Target sequence, a DUF3785 domain-containing protein from Bacillota: MNYIFKYEDKEIKLSKDNLIEVINDEEMPIEDINIETIIKLLNEGEDVKFEKAYYSTPCEKCDSNFKEKRNISEYLEYYFYVYTKDNKFVISDISKEYENLTYNRLELEGKVDNSYIVTVIVCANCNEYLVQIEEIEV

Starting sequence, a 66-residue minibinder: MSIIEALREVAEEAFPDFPGIRSRIEALLDILDEDSSPPTDDEREEILENLRKRIEEYAEREKRAR

The predicted pose of the binder on its target:
């Protein structure tokens, strides 16, 4: 029930315990997705690699500024796509089952009807994290 | 056109469908655009280069996801 990765000699753990929030799409929420779904996808995913990102929002937990006096904080970020049918999760682009598939092929076969981007954003200082899920308009 | 203005335009083209991600990027660019410039020139350059790379990676992955 956790995802573990290394960044700059630090081991970072993502679990239910350090999650701030899963922000499901307000207009088209995915009915059966939660943090356990997301952690499972990360563990099963191919080529998952979190990368440094800078944003102006301070971490809610530690209120740290990576660059003191500048209101800029360092995060680690990874994003991936999930595809749904009737607002329920079907598959992700990082799943082994998605190898050699495309969204358009699955849609033509009637297996999916919508797509979302899932963004995992981790504070580089305290490792509290949030997940944002947004519908991709086609 | 400034580097900041150019990055705003590229982000708008890369993330038309992702308002949450766009909002975070635009807020960062607003802080970097301040005349009192709290980051050093080296830190500012690092942050802008990181942002450019991330925007490019988003655009490339979106093209492949189709």
């Amino acid at each position: 029930m956790n995802y573990i990765f290394k960044y700059e000699d630090k081991e970072i753990k993502l679990s239910k315990d350090n999650l701030i929030e899963v922000i499901n799409d307000e207009e088209m929420p995915i009915e059966d997705i939660n943090i356990e779904t997301i952690i499972k996808l990360l563990n099963e995913g191919e080529d998952v690699k979190f990368e440094k990102a800078y944003y102006s929002t301070p971490c809610e937990k530690c209120d740290s500024n990576f660059k003191e006096k500048r209101n800029i904080s360092e995060y680690l970020e990874y994003y991936f796509y999930v595809y749904t049918k009737d607002n329920k999760f079907v598959i992700s682009d990082i799943s082994k089952e998605y190898e050699n598939l495309t969204y358009n092929r699955l849609e033509l076969e009637g297996k999916v009807d919508n797509s979302y981007i899932v963004t995992v954003i981790v504070c580089a200082n305290c490792n509290e994290y949030l997940v944002q899920i947004e519908e991709i308009e086609v | 056109m400034s580097i900041i203005e150019a990055l705003r335009e590229v982000a708008e083209e890369a993330f038309p469908d992702f308002p949450g991600i766009r909002s975070r990027i635009e807020a960062l660019l607003d802080i970097l655009d301040e005349d009192s410039s709290p980051p050093t020139d080296d830190e500012r350059e690092e942050i802008l280069e990181n942002l450019r790379k991330r925007i490019e990676e988003y655009a490339e992955r979106e093209k492949r996801a189709r």

The site is a stretch of the target's strands bearing Tyr54, Tyr55, Tyr79 and Tyr81. It is flanked by loop residues, including Arg70, Ile72 and Ile136, and dotted with charges such as Glu51, Lys52, Glu77 and Asp93. The binder meets it through its second and third helices and adjoining loops.

All structures and outcomes here are computed predictions of the interface, not measurements. Each trial modifies the best design so far, called the baseline, and substituted residues always belong to the binder.

## Trial 1: positions 38, 39, 54 and 58

The substitutions are Pro38 to Asn, Pro39 to Tyr, Arg54 to Lys and Tyr58 to Val. Pro38 rests on target Arg70, while Pro39 has no stable partner. Arg54 contacts target Ala53, Tyr55 and Glu77, and Tyr58 meets Glu77 and Tyr79. In this variant, the predicted interaction is preserved, and the baseline stays.

Asn38 and Tyr39 hydrogen-bond to the target's loop backbone, but Lys54 retains only the Glu77 salt bridge and Val58 only the Tyr79 packing. Gains and losses may cancel.

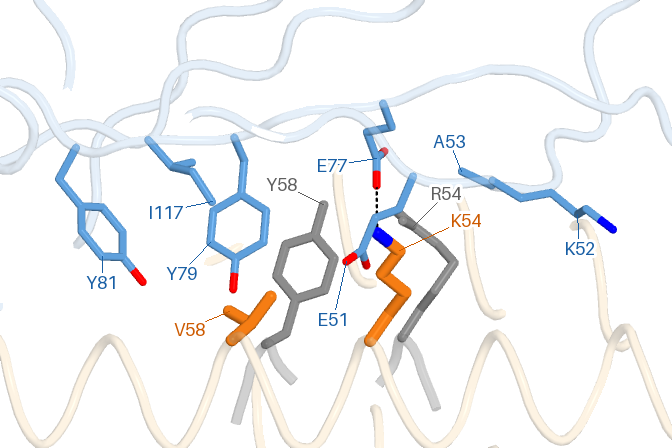
Arg54 to Lys and Tyr58 to Val near target Glu77 and Tyr79, with old side chains gray, new ones orange and target residues blue. Throughout, dashed lines are the polar contacts of just the one model drawn; a bond that most other predictions lack is treated as absent in the text.

## Trial 2: position 46

Glu46, on the third helix, forms a salt bridge with target Lys52 and a hydrogen bond with Tyr54. With Glu46 to Gln, the binder is a far weaker predicted hit than the baseline.

It cannot be placed reliably. Glutamine keeps the shape but drops the charge, suggesting that the salt bridge matters.

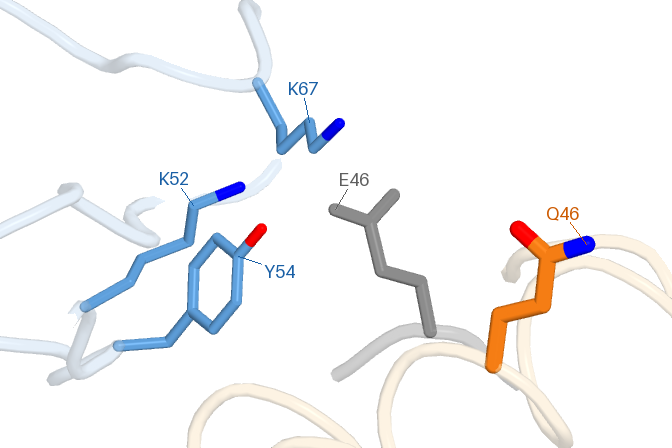
Glu46 to Gln, laid onto the earlier design's pose, with target Lys52 and Tyr54.

## Trial 3: positions 28 and 61

Leu28 to Val accompanies Arg61 to Leu. Leu28, on the second helix, packs against target Tyr54 and Ile72, while Arg61 pairs with Asp93 and bonds to the Tyr79 backbone. Together they reduce predicted binding.

No dependable pose emerges. Leucine cannot make arginine's polar contacts, a plausible but untested cause.

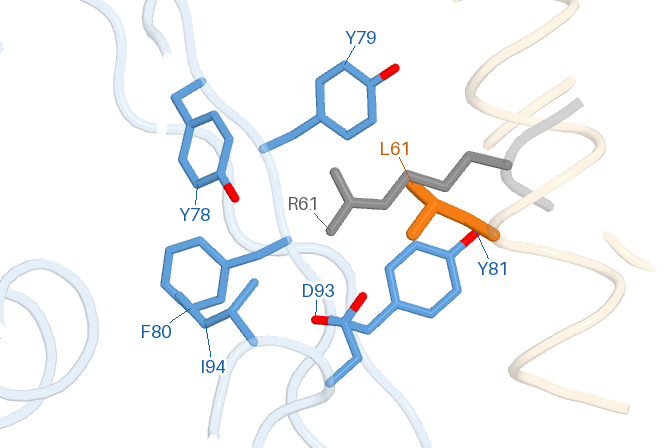
Arg61 to Leu near target Tyr79 and Asp93.

## Trial 4: positions 28 and 31

Leu28 to Ala and Ile31 to Met alter neighbours that both touch target Ile72, with Ile31 also reaching Ser56 and Asn71. The result is weaker predicted binding.

The pose is uncertain. Alanine may leave a gap, or flexible methionine may fit poorly.

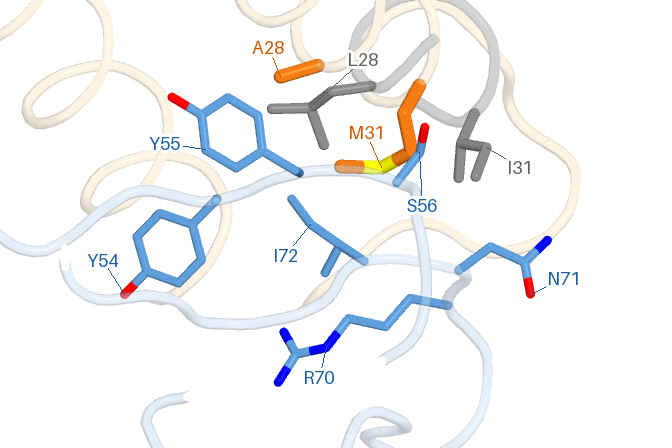
Ile31 to Met and Leu28 to Ala near target Tyr54 and Ile72.

## Trial 5: positions 43 and 47

Glu43 to Met replaces the salt-bridge partner of target Arg70, and Ile47 to Ala replaces a residue lying against Tyr54 and Ile72. The predicted interaction is greatly weakened.

The model settles on no clear arrangement. A charge and nonpolar bulk disappear together, and either could be responsible.

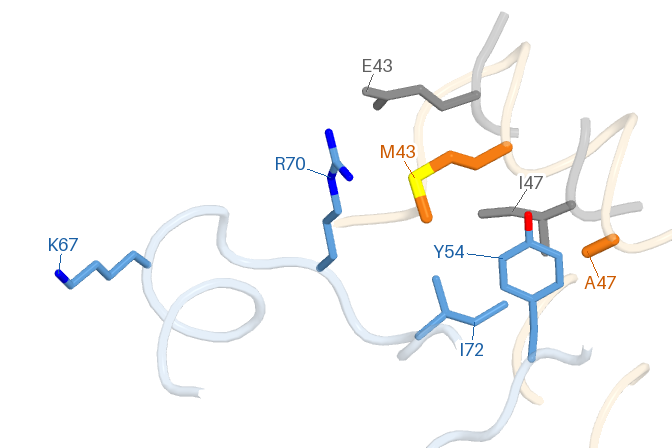
Glu43 to Met and Ile47 to Ala near target Tyr54, Arg70 and Ile72.

## Trial 6: position 50

Asn50 hydrogen-bonds to the backbone of target Lys52 and leans on Tyr54. Asn50 to Val gives a weaker predicted hit than the baseline.

Its placement is unresolved. Valine's side chain cannot hydrogen-bond, which probably costs an anchor on the target strand.

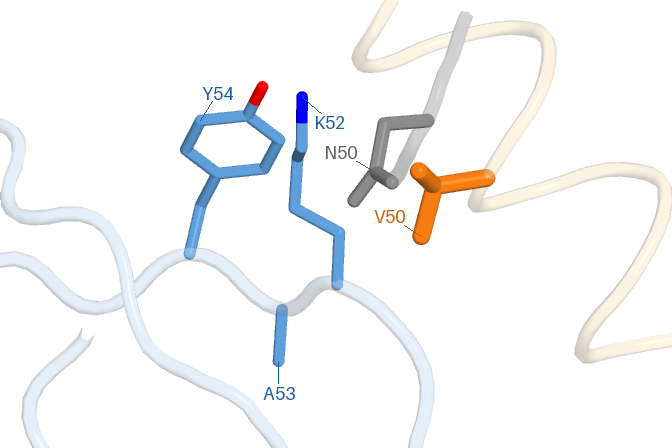
Asn50 to Val beside target Lys52, Ala53 and Tyr54.

## Trial 7: positions 57 and 65

Glu57 to Lys is combined with Ala65 to Asn. Glu57 lies near the like-charged target Glu51, and Ala65 touches Tyr81. The pair boosts predicted binding and becomes the baseline.

Lys57 forms a salt bridge with Glu51. Asn65 hydrogen-bonds to target Tyr83 and Asp93, and its backbone to Tyr98 and Tyr103. Both reversing a repulsion and adding polar contacts could contribute.

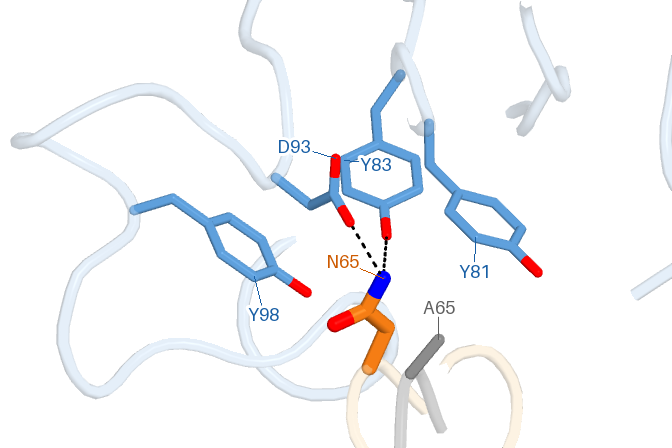
Ala65 to Asn among target Tyr81, Tyr83, Asp93 and Tyr98.

## Trial 8: positions 28 and 61

The substitutions are Leu28 to Met and Arg61 to Gln. Leu28 still touches target Tyr54 and Ile72, while Arg61 lies along Tyr79, Phe80 and Tyr81 and pairs with Asp93. They produce weaker predicted binding.

No trustworthy pose is found. Losing the Asp93 salt bridge would fit both this trial and trial 3, although position 28 changes in each.

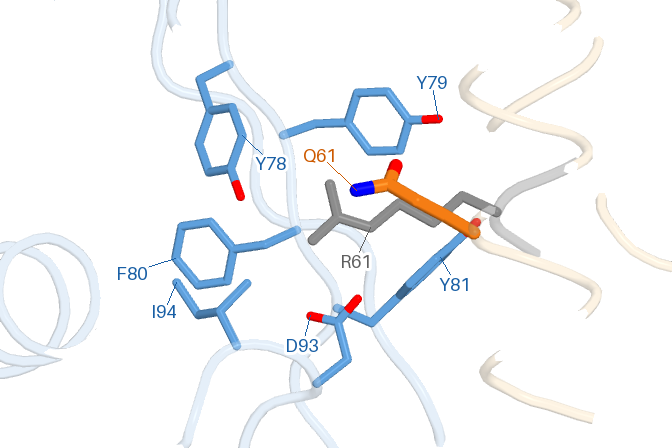
Arg61 to Gln near target Tyr79, Phe80, Tyr81 and Asp93.

## Trial 9: position 50

Asn50 to Tyr puts a ring in place of the amide bonded to target Lys52's backbone. The modelled interaction is weakened.

Tyr50 packs on target Ala53 and Tyr54 and bonds to Glu77, but loses the backbone bond. As with valine, that loss seems to be the cost, and new contacts do not repay it.

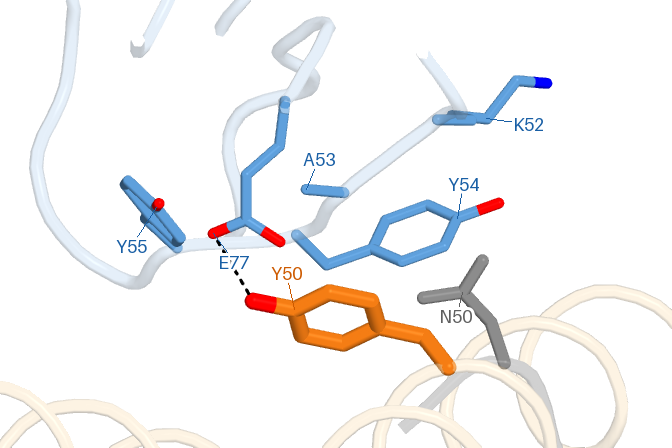
Asn50 to Tyr near target Lys52, Tyr54 and Glu77.

## Trial 10: position 62

Glu62, late in the third helix, packs against target Tyr81. With Glu62 to Trp, the binder is a stronger predicted hit and becomes the baseline.

Trp62 spans target Tyr81 and Ile136, while binder Phe18 gains packing on Tyr81 and Ile117. A large ring probably suits this hydrophobic patch better than a carboxylate.

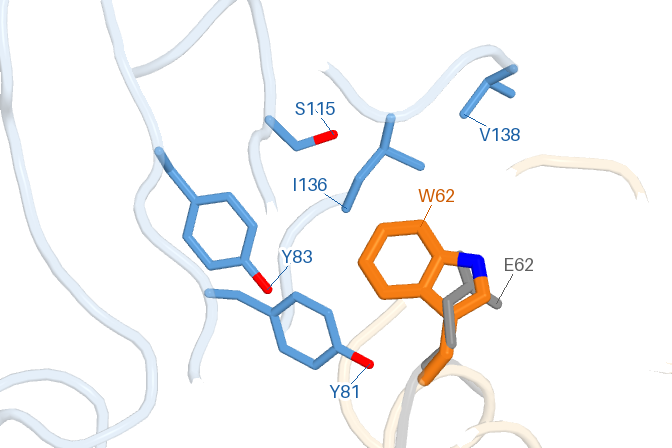
Glu62 to Trp near target Tyr81 and Ile136.

## Trial 11: positions 24 and 65

Arg24 to Gln is paired with Asn65 to Asp. Arg24 touches target Tyr55 and forms a salt bridge with Glu134, while Asn65 bonds to Tyr83, Asp93 and Tyr98. The pair sharply reduces predicted binding.

Gln24 loses the salt bridge, and Asp65 faces Asp93 with a like charge instead of a hydrogen bond. Both changes appear ill suited to acidic neighbours.

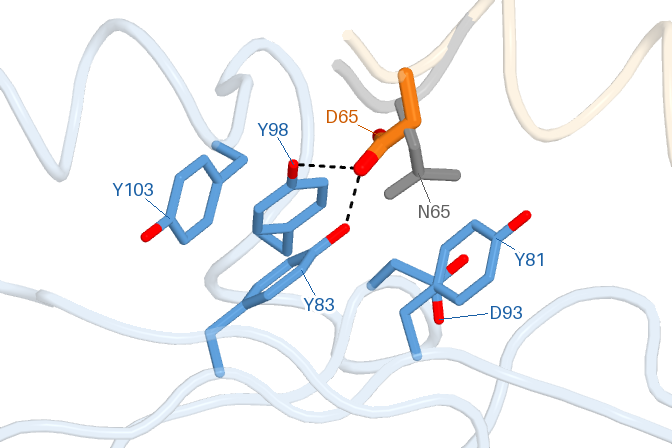
Asn65 to Asp near target Tyr83, Asp93 and Tyr98.

## Trial 12: positions 50 and 66

Asn50 to Asp alters the partner of target Lys52's backbone, and Arg66 to His alters the terminal residue, which contacts Asn104 and Val138. The outcome is weaker predicted binding.

His66 finds target Tyr81, Tyr103 and Ser115 but loses its backbone pairing with Asn104. Asp50 loses the Lys52 bond, presumably because it lacks asparagine's donor. This fits the other position 50 variants, though His66 may contribute.

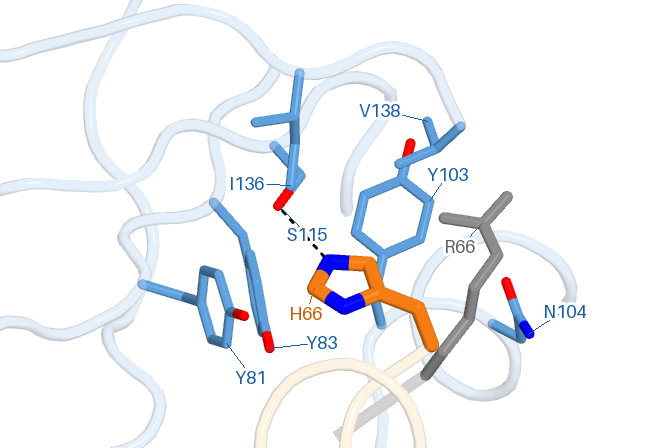
Arg66 to His near target Tyr103, Asn104 and Ser115.

## Trial 13: positions 28 and 54

Leu28 to Val is now joined by Arg54 to Lys. Leu28 touches target Tyr54 and Ile72, and Arg54 meets Ala53 and Glu77. The predicted interaction is strengthened, and this variant becomes the baseline.

Val28 packs on target Tyr55, Ser56 and Ile72, and Lys54 keeps the Glu77 salt bridge. The shorter valine may seat the helix better, but neither substitution is isolated. Its presence here casts more suspicion on Leu61 in trial 3.

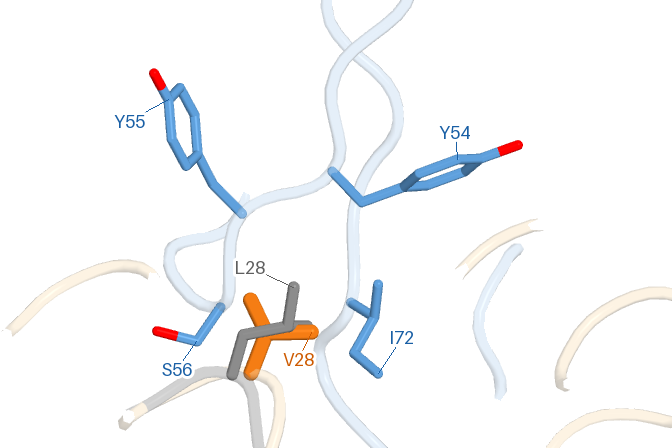
Leu28 to Val among target Tyr54, Tyr55, Ser56 and Ile72.

## Trial 14: positions 32 and 46

Leu32 to Ile changes a contact with target Ile72, and Glu46 to Ile changes the partner of Lys52 and Tyr54. This binder is a much weaker predicted hit than the baseline.

Its position is poorly defined. As in trial 2, the missing negative charge is a likely cause, though Ile32 cannot be cleared.

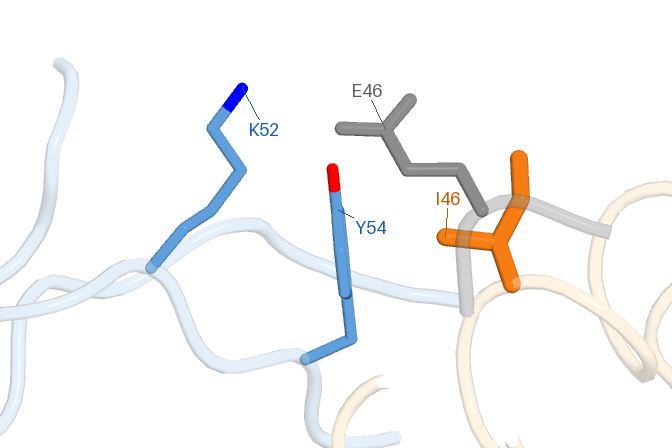
Glu46 to Ile beside target Lys52 and Tyr54.

## Trial 15: positions 17 and 47

Asp17 to Glu accompanies Ile47 to Val. Asp17, in a loop, pairs its backbone with target Glu137 and touches Val138, while Ile47 contacts Tyr54 and Ile72. Together they greatly reduce predicted binding.

Glu17 only grazes Glu137, binder Phe18 loses packing on target Tyr81 and Ile117, and Val47 no longer reaches Ile72. The interface seemingly loosens at both sites.

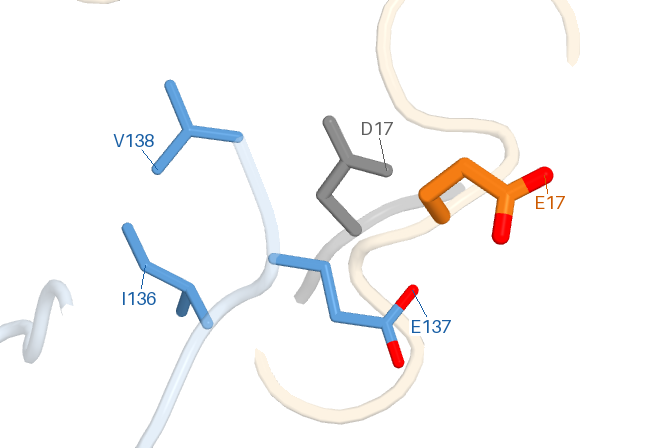
Asp17 to Glu near target Ile136, Glu137 and Val138.

## Trial 16: positions 17 and 38

The substitutions are Asp17 to His, beside target Glu137, and Pro38 to Leu, where proline now only brushes Arg70. They produce tighter predicted binding and are carried forward.

His17 keeps the backbone pairing and adds a hydrogen bond to Glu137's backbone, while Leu38 packs on Arg70. Removing an acid from beside Glu137 may help, as may the added packing.

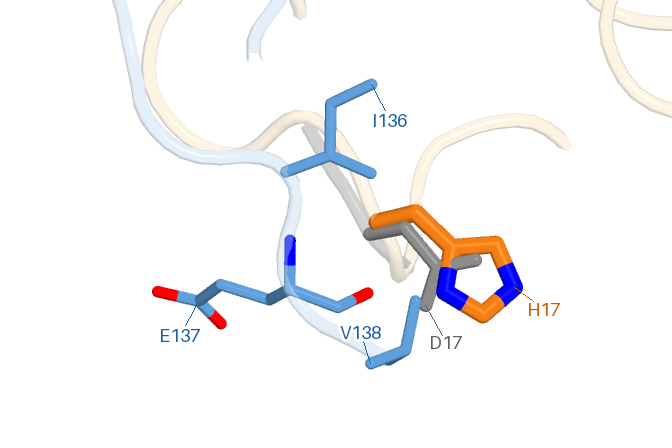
Asp17 to His near target Ile136, Glu137 and Val138.

## Trial 17: positions 18, 31, 39 and 46

The substitutions are Phe18 to His, Ile31 to Val, Pro39 to Tyr and Glu46 to Asp. Phe18 touches target Tyr81, Ile117 and Ile136, and Ile31 touches Ser56, Asn71 and Ile72. Pro39 lacks a lasting contact, and Glu46 engages Lys52 and Tyr54. The predicted interaction is strengthened, and all are kept.

His18 hydrogen-bonds to Tyr81 while still packing on both isoleucines. Tyr39 lies against target Arg70 and Ile72 and bonds to the latter's backbone. Val31 keeps only Ile72, and Asp46 preserves the salt bridge. The new contacts may outweigh those lost, including some at binder Asn65, but credit cannot be divided.

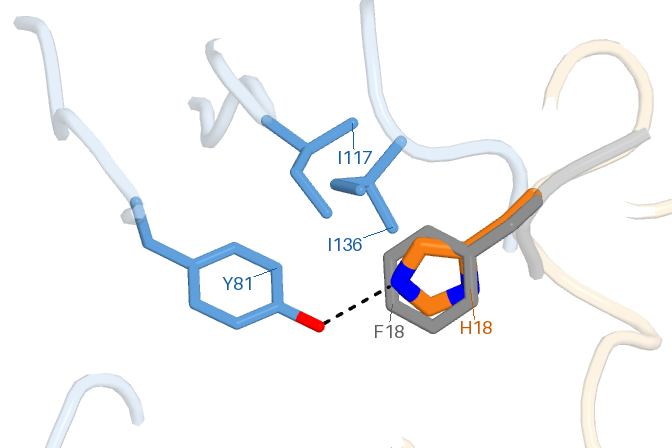
Phe18 to His among target Tyr81, Ile117 and Ile136.

## What the target wants

The best design comes from trial 17, with a confidently modelled interface and far better predicted binding than the start: MSIIEALREVAEEAFPHHPGIRSRIEAVLDVLDEDSSLYTDDEREDILENLRKKIEKYAERWKRNR

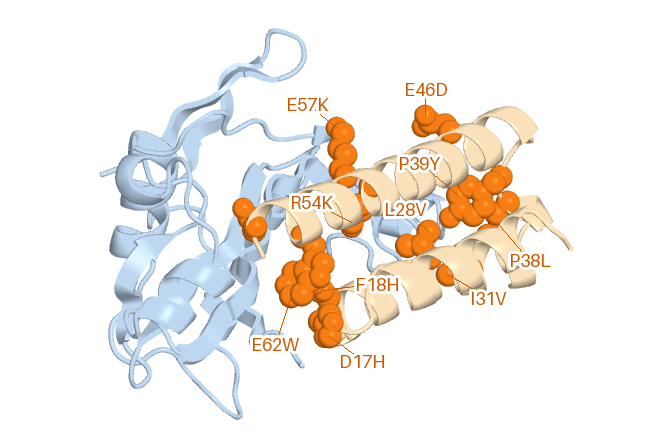
The whole final complex, target pale blue and binder pale orange, with side chains that differ from the start as orange spheres.

Single substitutions give the clearest guidance. The predictions favor an acid at binder position 46 for target Lys52, asparagine at 50 for that residue's backbone, and tryptophan at 62 over target Tyr81 and Ile136.

Less directly, they favor positive side chains at binder positions 24, 54, 57 and 61, facing target Glu134, Glu77, Glu51 and Asp93 respectively, and an acid at 43 for Arg70. Around target Ile72, the preferred binder residues are Val28, Val31, Leu32, Tyr39 and Ile47. Histidines at 17 and 18 and asparagine at 65 supply hydrogen bonds without negative charge.

The predictions disfavor neutralizing position 46 or replacing Asn50. They also suggest avoiding acids beside target Glu51, Asp93 and Glu137, the loss of binder Arg61, and smaller side chains at 47.